Biochemist: The target is the heme-degrading monooxygenase from Halalkalibacterium halodurans: MVIVTNTSKITKGNGEKLIERFNKVGKVEFMEGFLGLEVLLTENTKDFDEVTVVTRWNTKDDFKNWTKSSAFRDAHSKREVPEYILENKISFYEVKVVRGPLTAAEAGNDSQAQAQ

The starting nanobody, numbered sequentially along its chain, is: QVQLVESGGGLVQAGGSLRLSCAASGLISRIKTMAWFRRAPGKEREFVAAIILEIDITYYADSVKGRFTISRDHAKNTVSLQMNSLRPEDTAVYYCAASRFVLLGFNEGPLKYDYWGQGTRVTVSA

Predicted starting complex, target first:
Amino acid sequence: MVIVTNTSKITKGNGEKLIERFNKVGKVEFMEGFLGLEVLLTENTKDFDEVTVVTRWNTKDDFKNWTKSSAFRDAHSKREVPEYILENKISFYEVKVVRGPLTAAEAGNDSQAQAQ
Amino acid sequence: QVQLVESGGGLVQAGGSLRLSCAASGLISRIKTMAWFRRAPGKEREFVAAIILEIDITYYADSVKGRFTISRDHAKNTVSLQMNSLRPEDTAVYYCAASRFVLLGFNEGPLKYDYWGQGTRVTVSA
Repeated sequence: MVIVTNTSKITKGNGEKLIERFNKVGKVEFMEGFLGLEVLLTENTKDFDEVTVVTRWNTKDDFKNWTKSSAFRDAHSKREVPEYILENKISFYEVKVVRGPLTAAEAGNDSQAQAQ
Repeated sequence: QVQLVESGGGLVQAGGSLRLSCAASGLISRIKTMAWFRRAPGKEREFVAAIILEIDITYYADSVKGRFTISRDHAKNTVSLQMNSLRPEDTAVYYCAASRFVLLGFNEGPLKYDYWGQGTRVTVSA
């Protein structure tokens, strides 16, 4: 499983303009290997807004296939990058460890004592 | 400032090959996406290929897939376009372009690019 982040630095007060683009159901939900999308607003920035689009995929190739698909290709691909976006950065993360919530019944009483 | 200089254009017979190069100079640390566009006489610029420099993801126009290859030389800050199986309809002025943004899939629009070269002419004879 991989996580891909696209972090955008945005002119102060305009972060919601990028966030709003993700309120609608997109075509990405139907892509092979897609596992989820979150949009993050960084807290406590002073001179800019910062928004991160997080996507989760089975493989890095599934992400790359999405970026080359018609589902990703925007009708506005010929337009400028929005003026409120100052810069962006893409980062790739291989997910090494996943831990989810448990109930006491799921964990068993004795197994909780062995938790590291 | 970033300056882009194309080279490698010329006259070639149909079925032939040509390799274009684009050298970037100046504040090149700001460049994150590079691309090739072309303009045939009387037409608008059209997208040919793009590369995301940090991660080497490449994109191609449907008309050139399988024939053209975009690549970069990390040591020389150059991007190349290998053009194989050339056709008369590939005749155009080819332009190198660069963007300060990582353009994942949004790279076909010329307005996404901040810097442009002067162009190099490619002529493919029948």

Structural biologist: Every structure and every effect on binding here is a model's prediction, not a measurement.

Biochemist: What happens with the nanobody mutations I57->T and F101->K?

Structural biologist: I57 in CDR2 rests against target K64, while F101 in CDR3 lies across target V81, I85, L86 and E87. Predicted binding is far weaker, and the start remains the baseline. The mutant cannot be placed reliably. A charge on that mostly hydrophobic patch is a plausible cause, but the two mutations are not separated.

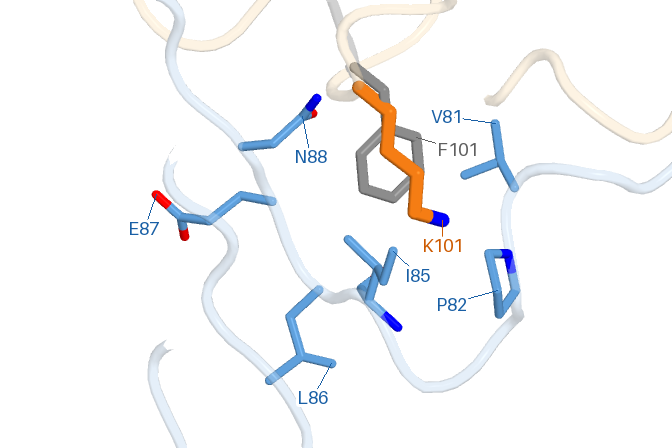
F101->K beside target V81, I85, L86 and E87, with the old side chain gray, the new one orange and target residues blue. Only one of the repeated predictions is pictured each time, with dashes for its possible hydrogen bonds; some don't hold up in repeat predictions, and the text doesn't count them.

Biochemist: What about G109->S in CDR3?

Structural biologist: The glycine only grazes target S77 and K78. Predicted binding is essentially unchanged, so the baseline stays. Serine hydrogen-bonds to the backbone of target R79, but binder K112 loses its bond to that backbone, suggesting an even trade.

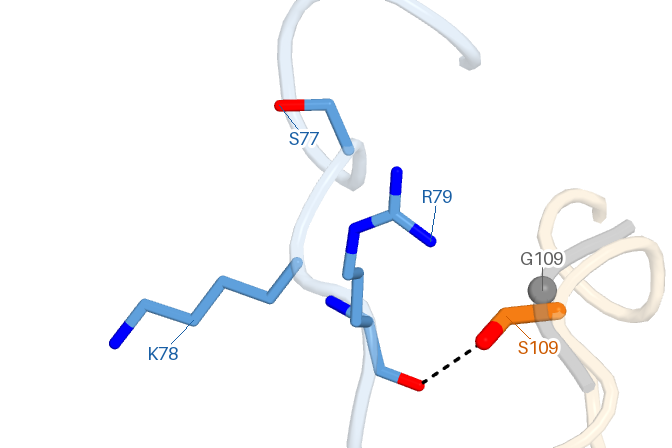
G109->S with target S77, K78 and R79.

Biochemist: And Y59->S together with G105->I?

Structural biologist: Y59 in CDR2 hydrogen-bonds to target T67 and leans on T67 and K68; G105 in CDR3 brushes target T67, F72 and R73. The pair greatly weakens predicted binding and is dropped. No dependable pose emerges, so lost tyrosine contacts and crowding at the glycine are only possibilities.

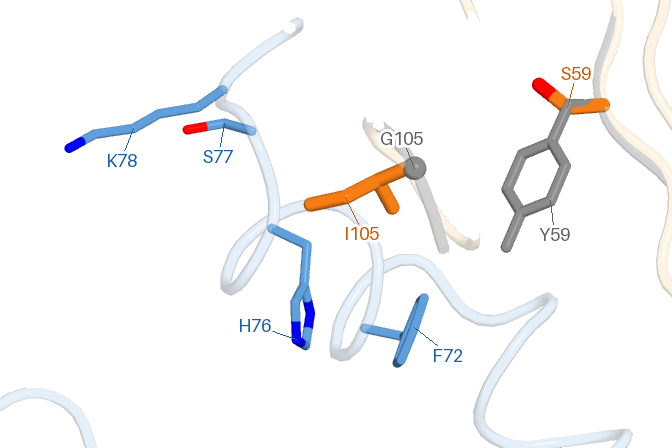
G105->I and Y59->S, with the old binder laid onto the new pose, near target F72, H76, S77 and K78.

Biochemist: How does Y59->L fare alone?

Structural biologist: It replaces the same ring against target T67 and K68. Predicted binding is weaker, so tyrosine stays. Leucine still touches T67 but cannot make the hydrogen bond. The pose shifts, and binder F101 loses target V81 and I85, suggesting that the tyrosine helps orient the whole nanobody.

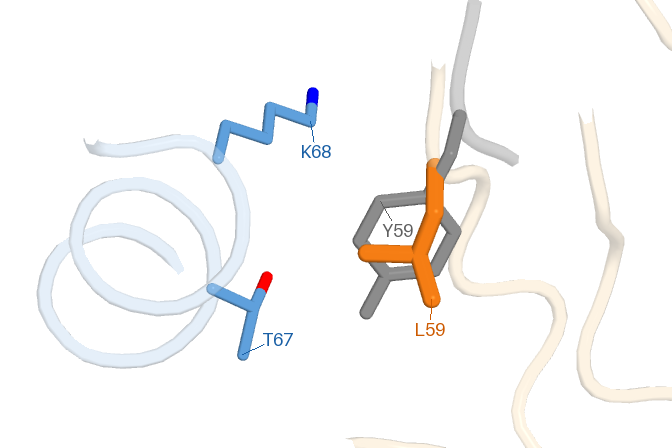
Y59->L with target T67 and K68.

Biochemist: What do G109->N and K112->W do in CDR3?

Structural biologist: G109 has little contact, while K112 lies along target R79 and bonds to its backbone. This mutant has weaker predicted binding and is set aside. Asparagine hardly engages, and tryptophan meets target V81 and P82 without that bond. Bulk may be a poor substitute for a polar contact here.

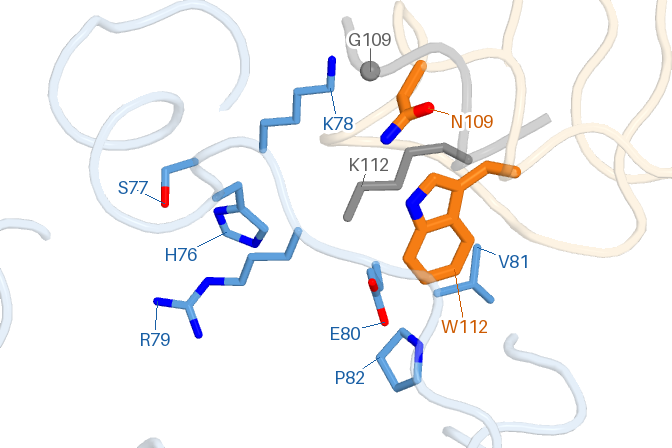
K112->W and G109->N along target residues H76 to P82.

Biochemist: What about F106->Y with K112->N?

Structural biologist: F106 in CDR3 sits against target F72, and K112 bonds to the backbone of target R79. Predicted binding is stronger, making this the baseline. Y106 hydrogen-bonds to target R21, makes a backbone bond with H76 and lies along the loop from R79 to P82. Binder N112 bonds to the backbone of target R79 and V81. Its short amide, both donor and acceptor, probably suits exposed loop backbone, though either mutation could contribute.

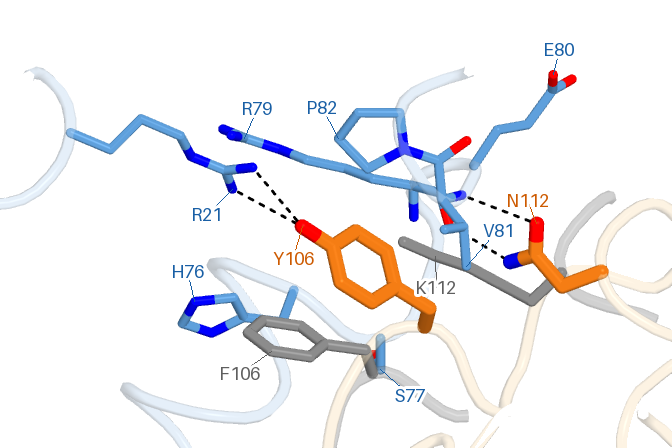
F106->Y and K112->N with target R21, H76 and R79 to P82.

Biochemist: From there, what follows from K32->N and Y106->Q?

Structural biologist: K32 in CDR1 bonds to the backbone of target N88, and Y106 spans target R21, H76 and the loop. Predicted binding stays about level, and neither is kept. N32 has no lasting contact, while Q106 retains target R79 and V81. New hydrogen bonds from binder G105 and N107 to target S77 and R73 may compensate.

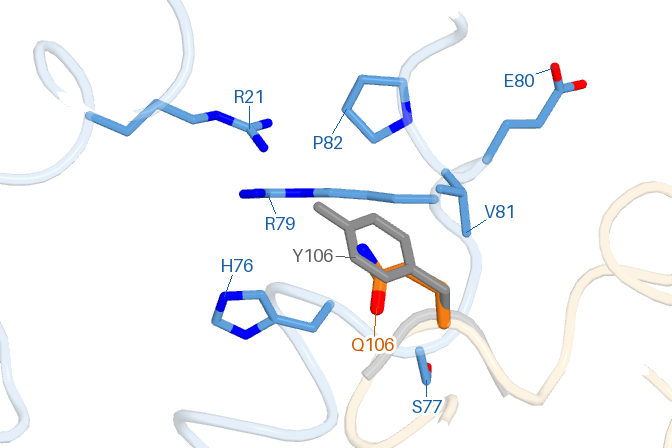
Y106->Q with target R21, H76, R79 and V81.

Biochemist: And simply reverting with Y106->F?

Structural biologist: That removes the hydroxyl from the residue bonded to target R21. There is no real change in predicted binding, and the baseline keeps tyrosine. Phenylalanine still covers target H76 and R79 to V81. The R21 bond thus looks dispensable, which points to K112->N as the main source of the earlier gain.

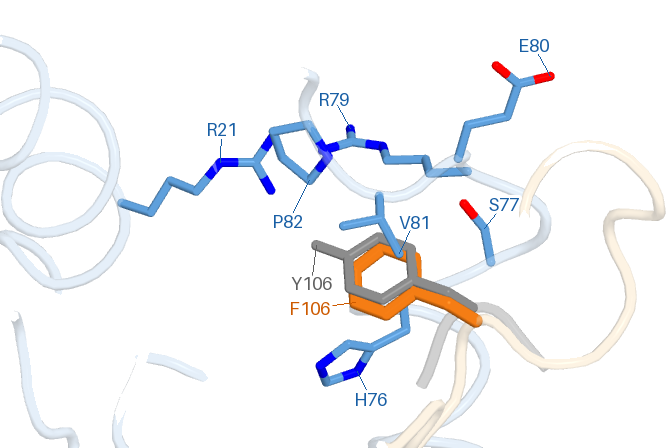
Y106->F with target R21, H76 and R79 to P82.

Biochemist: How about E108->S and N112->F?

Structural biologist: E108 in CDR3 forms a salt bridge with target R73 and a backbone bond with S77; N112 holds the backbone of target R79 and V81. Predicted binding weakens, so both are discarded. Serine only skims S77, and phenylalanine touches V81 without hydrogen bonds. Losing polar contacts at both positions probably accounts for it.

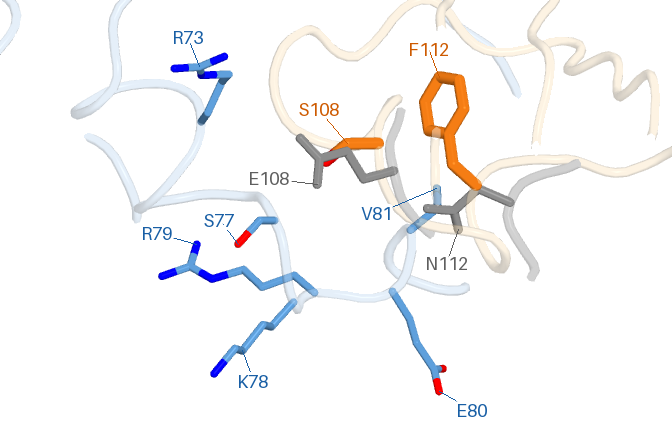
N112->F and E108->S with target R73, S77, R79 and V81.

Biochemist: What if Y106->F comes with E108->T?

Structural biologist: Y106 reaches target R21 and the loop, while E108 engages target R73 and S77. Predicted binding is comparable, leaving the baseline in place. Phenylalanine stays on the loop, and threonine bonds to the backbone of S77. The salt bridge apparently is not essential.

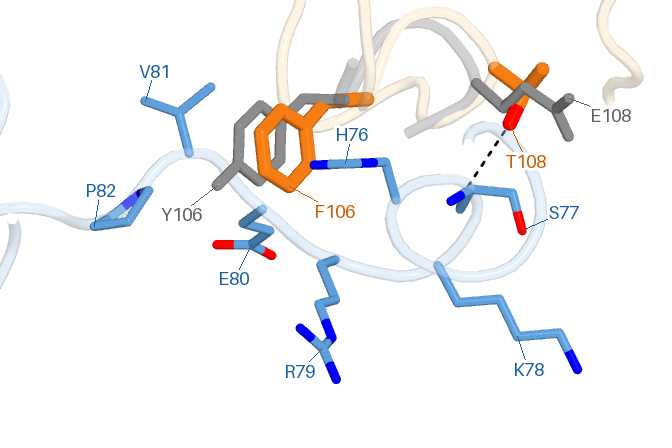
Y106->F and E108->T along target residues H76 to P82.

Biochemist: What happens with G109->N and L111->V?

Structural biologist: In this baseline G109 shares a backbone bond with target S77, and L111, also in CDR3, touches target E80. The pair gives stronger predicted binding and is carried forward. N109 rests against target K78 and bonds to its backbone, while valine keeps the E80 contact. That extra hold may help, although neither mutation is isolated. Beside W112 the same asparagine hardly engages, so its setting seems to matter.

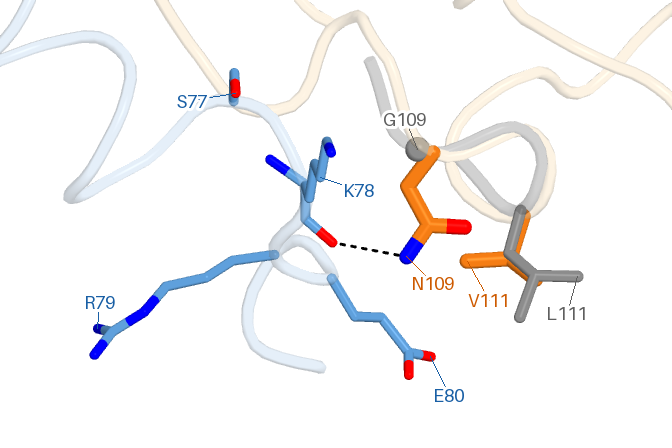
G109->N and L111->V with target S77, K78, R79 and E80.

Biochemist: And E108->D?

Structural biologist: The glutamate pairs with target R73 and contacts S77 and K78. Predicted binding is slightly stronger, and D108 joins the baseline. Aspartate gives up the salt bridge but hydrogen-bonds to S77 and the backbone of K78. Being one carbon shorter may place its carboxylate better against this loop.

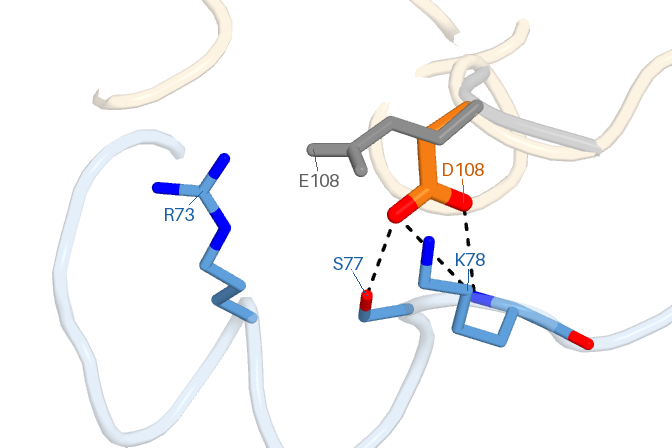
E108->D with target R73, S77 and K78.

Biochemist: What do I55->V and D108->T do?

Structural biologist: I55 in CDR2 touches target F92, and D108 bonds to target S77 and K78. The result is weaker predicted binding, so the baseline holds. Valine still reaches F92, whereas threonine only brushes target R73 and K78. The lost aspartate bonds are a likely cause, though the earlier tolerance of threonine suggests a dependence on its neighbours.

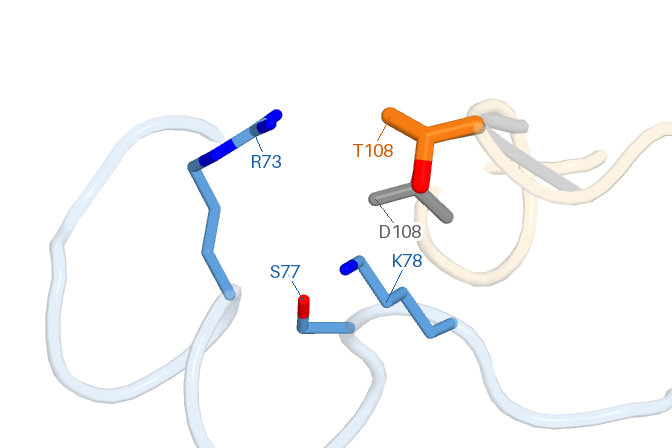
D108->T with target R73, S77 and K78.

Biochemist: How about G105->S with Y106->I?

Structural biologist: G105 lightly meets target F72, H76 and S77; Y106 bonds to target R21 and covers H76 and R79 to P82. Predicted binding is weaker, and neither is retained. Serine contacts F72 and makes a backbone bond to R79, but isoleucine keeps only R79 and V81. Glutamine is tolerated with those same contacts, so isoleucine's branched shape or the loss of glycine's flexibility may matter more.

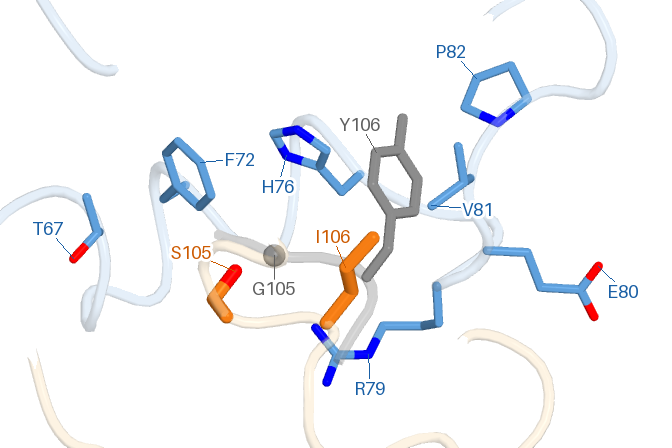
Y106->I and G105->S with target F72, H76, R79 and V81.

Biochemist: And V102->Q with N112->D?

Structural biologist: V102 in CDR3 makes a backbone bond to target N88 and sits against N88 and I90; N112 bonds to target R79 and V81. Binding is predicted to weaken, so the baseline stands. Glutamine keeps the N88 bond and adds one to I90, while aspartate retains only the V81 bond. A negative charge beside target E80 may be unfavorable, but glutamine could share the blame.

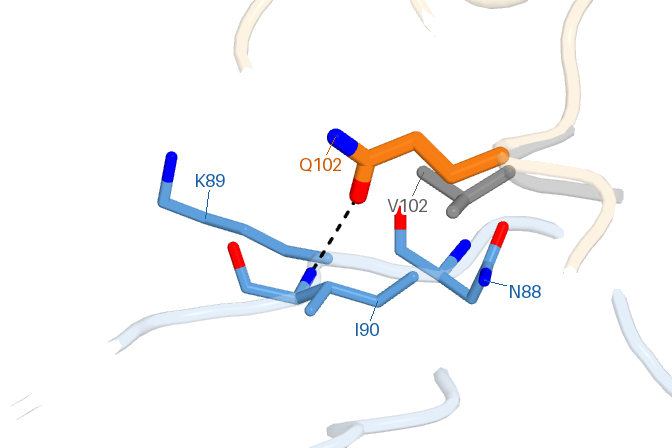
V102->Q with target N88, K89 and I90.

Biochemist: What about R100->Y and N112->F?

Structural biologist: R100 in CDR3 scarcely reaches target L86, while N112 holds the target loop at R79 and V81. Predicted binding is much weaker, and the mutant is dropped. There is no trustworthy pose to interpret, though both mutants carrying F112 lose ground, consistent with the amide mattering.

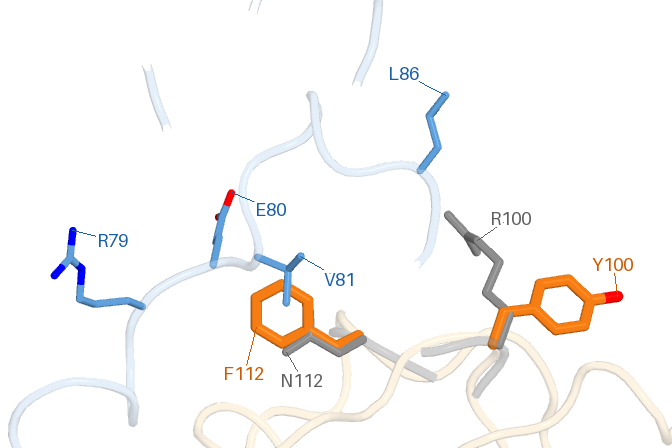
N112->F and R100->Y with target R79, E80, V81 and L86.

Biochemist: How do I55->A and R100->V compare?

Structural biologist: I55 contacts target F92, and R100 is marginal at target L86. Predicted binding is about the same, so nothing is carried forward. Alanine still meets F92, and valine makes no consistent contact. Neither large side chain seems essential, though a new bond from binder E54 to the backbone of target I90 may offset a loss.

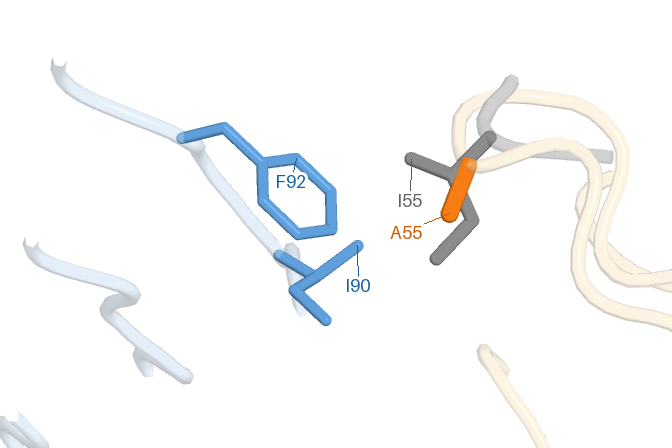
I55->A with target I90 and F92.

Biochemist: And P110->G?

Structural biologist: This CDR3 proline has no stable contact with the target. Replacing it weakens predicted binding, so proline stays. Glycine makes none either, so direct contacts do not explain the result. Proline may hold CDR3 in shape, which would fit binder Y106 switching its hydrogen bond from target R21 to R73 in the mutant.

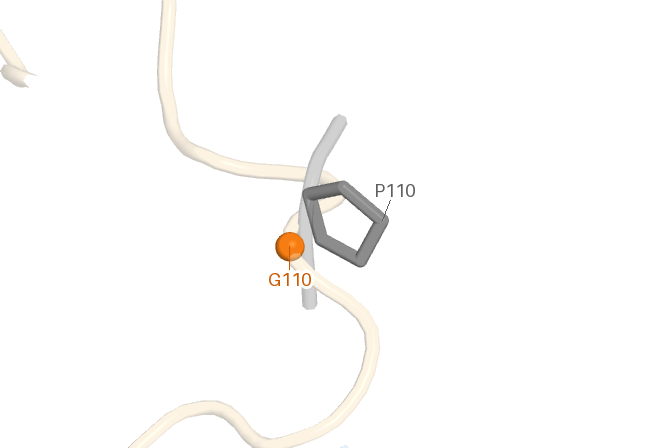
P110->G, with no target residue close enough to be drawn.

Biochemist: Which design comes out best overall?

Structural biologist: The one carrying F106->Y, E108->D, G109->N, L111->V and K112->N. Its predicted binding is far stronger than the start's, and its interface is modelled confidently.

Its sequence is: QVQLVESGGGLVQAGGSLRLSCAASGLISRIKTMAWFRRAPGKEREFVAAIILEIDITYYADSVKGRFTISRDHAKNTVSLQMNSLRPEDTAVYYCAASRFVLLGYNDNPVNYDYWGQGTRVTVSA

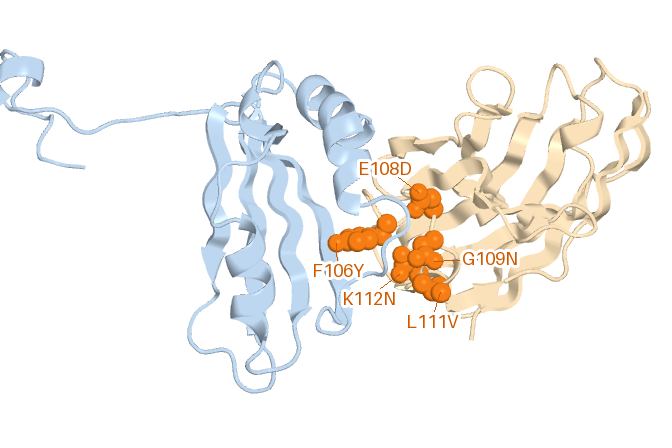
The whole final complex, with the target pale blue, the binder pale orange and side chains that differ from the start as orange spheres.

Biochemist: So what does this target want from a binder?

Structural biologist: The predictions favor short polar side chains that hydrogen-bond to the target loop from S77 to V81, largely through its backbone. Binder D108, N109 and N112 supply them, with V111 against target E80. Binder position 106 lies along the same loop and accepts tyrosine or phenylalanine, or glutamine in one pairing.

The favored design also keeps hydrophobic F101, V102 and L104 against the target surface that includes V81, I85, I90 and F72, with a backbone bond to N88. Binder Y59 sits at target T67, and binder P110 probably shapes CDR3. Binder positions 32, 55 and 100 appear to tolerate some smaller residues.

The predictions argue against leucine at binder position 59 and glycine at 110. Less certainly, because the evidence comes from paired mutations, they disfavor lysine at 101, anything larger than glycine at 105, and aromatic or acidic side chains at 112.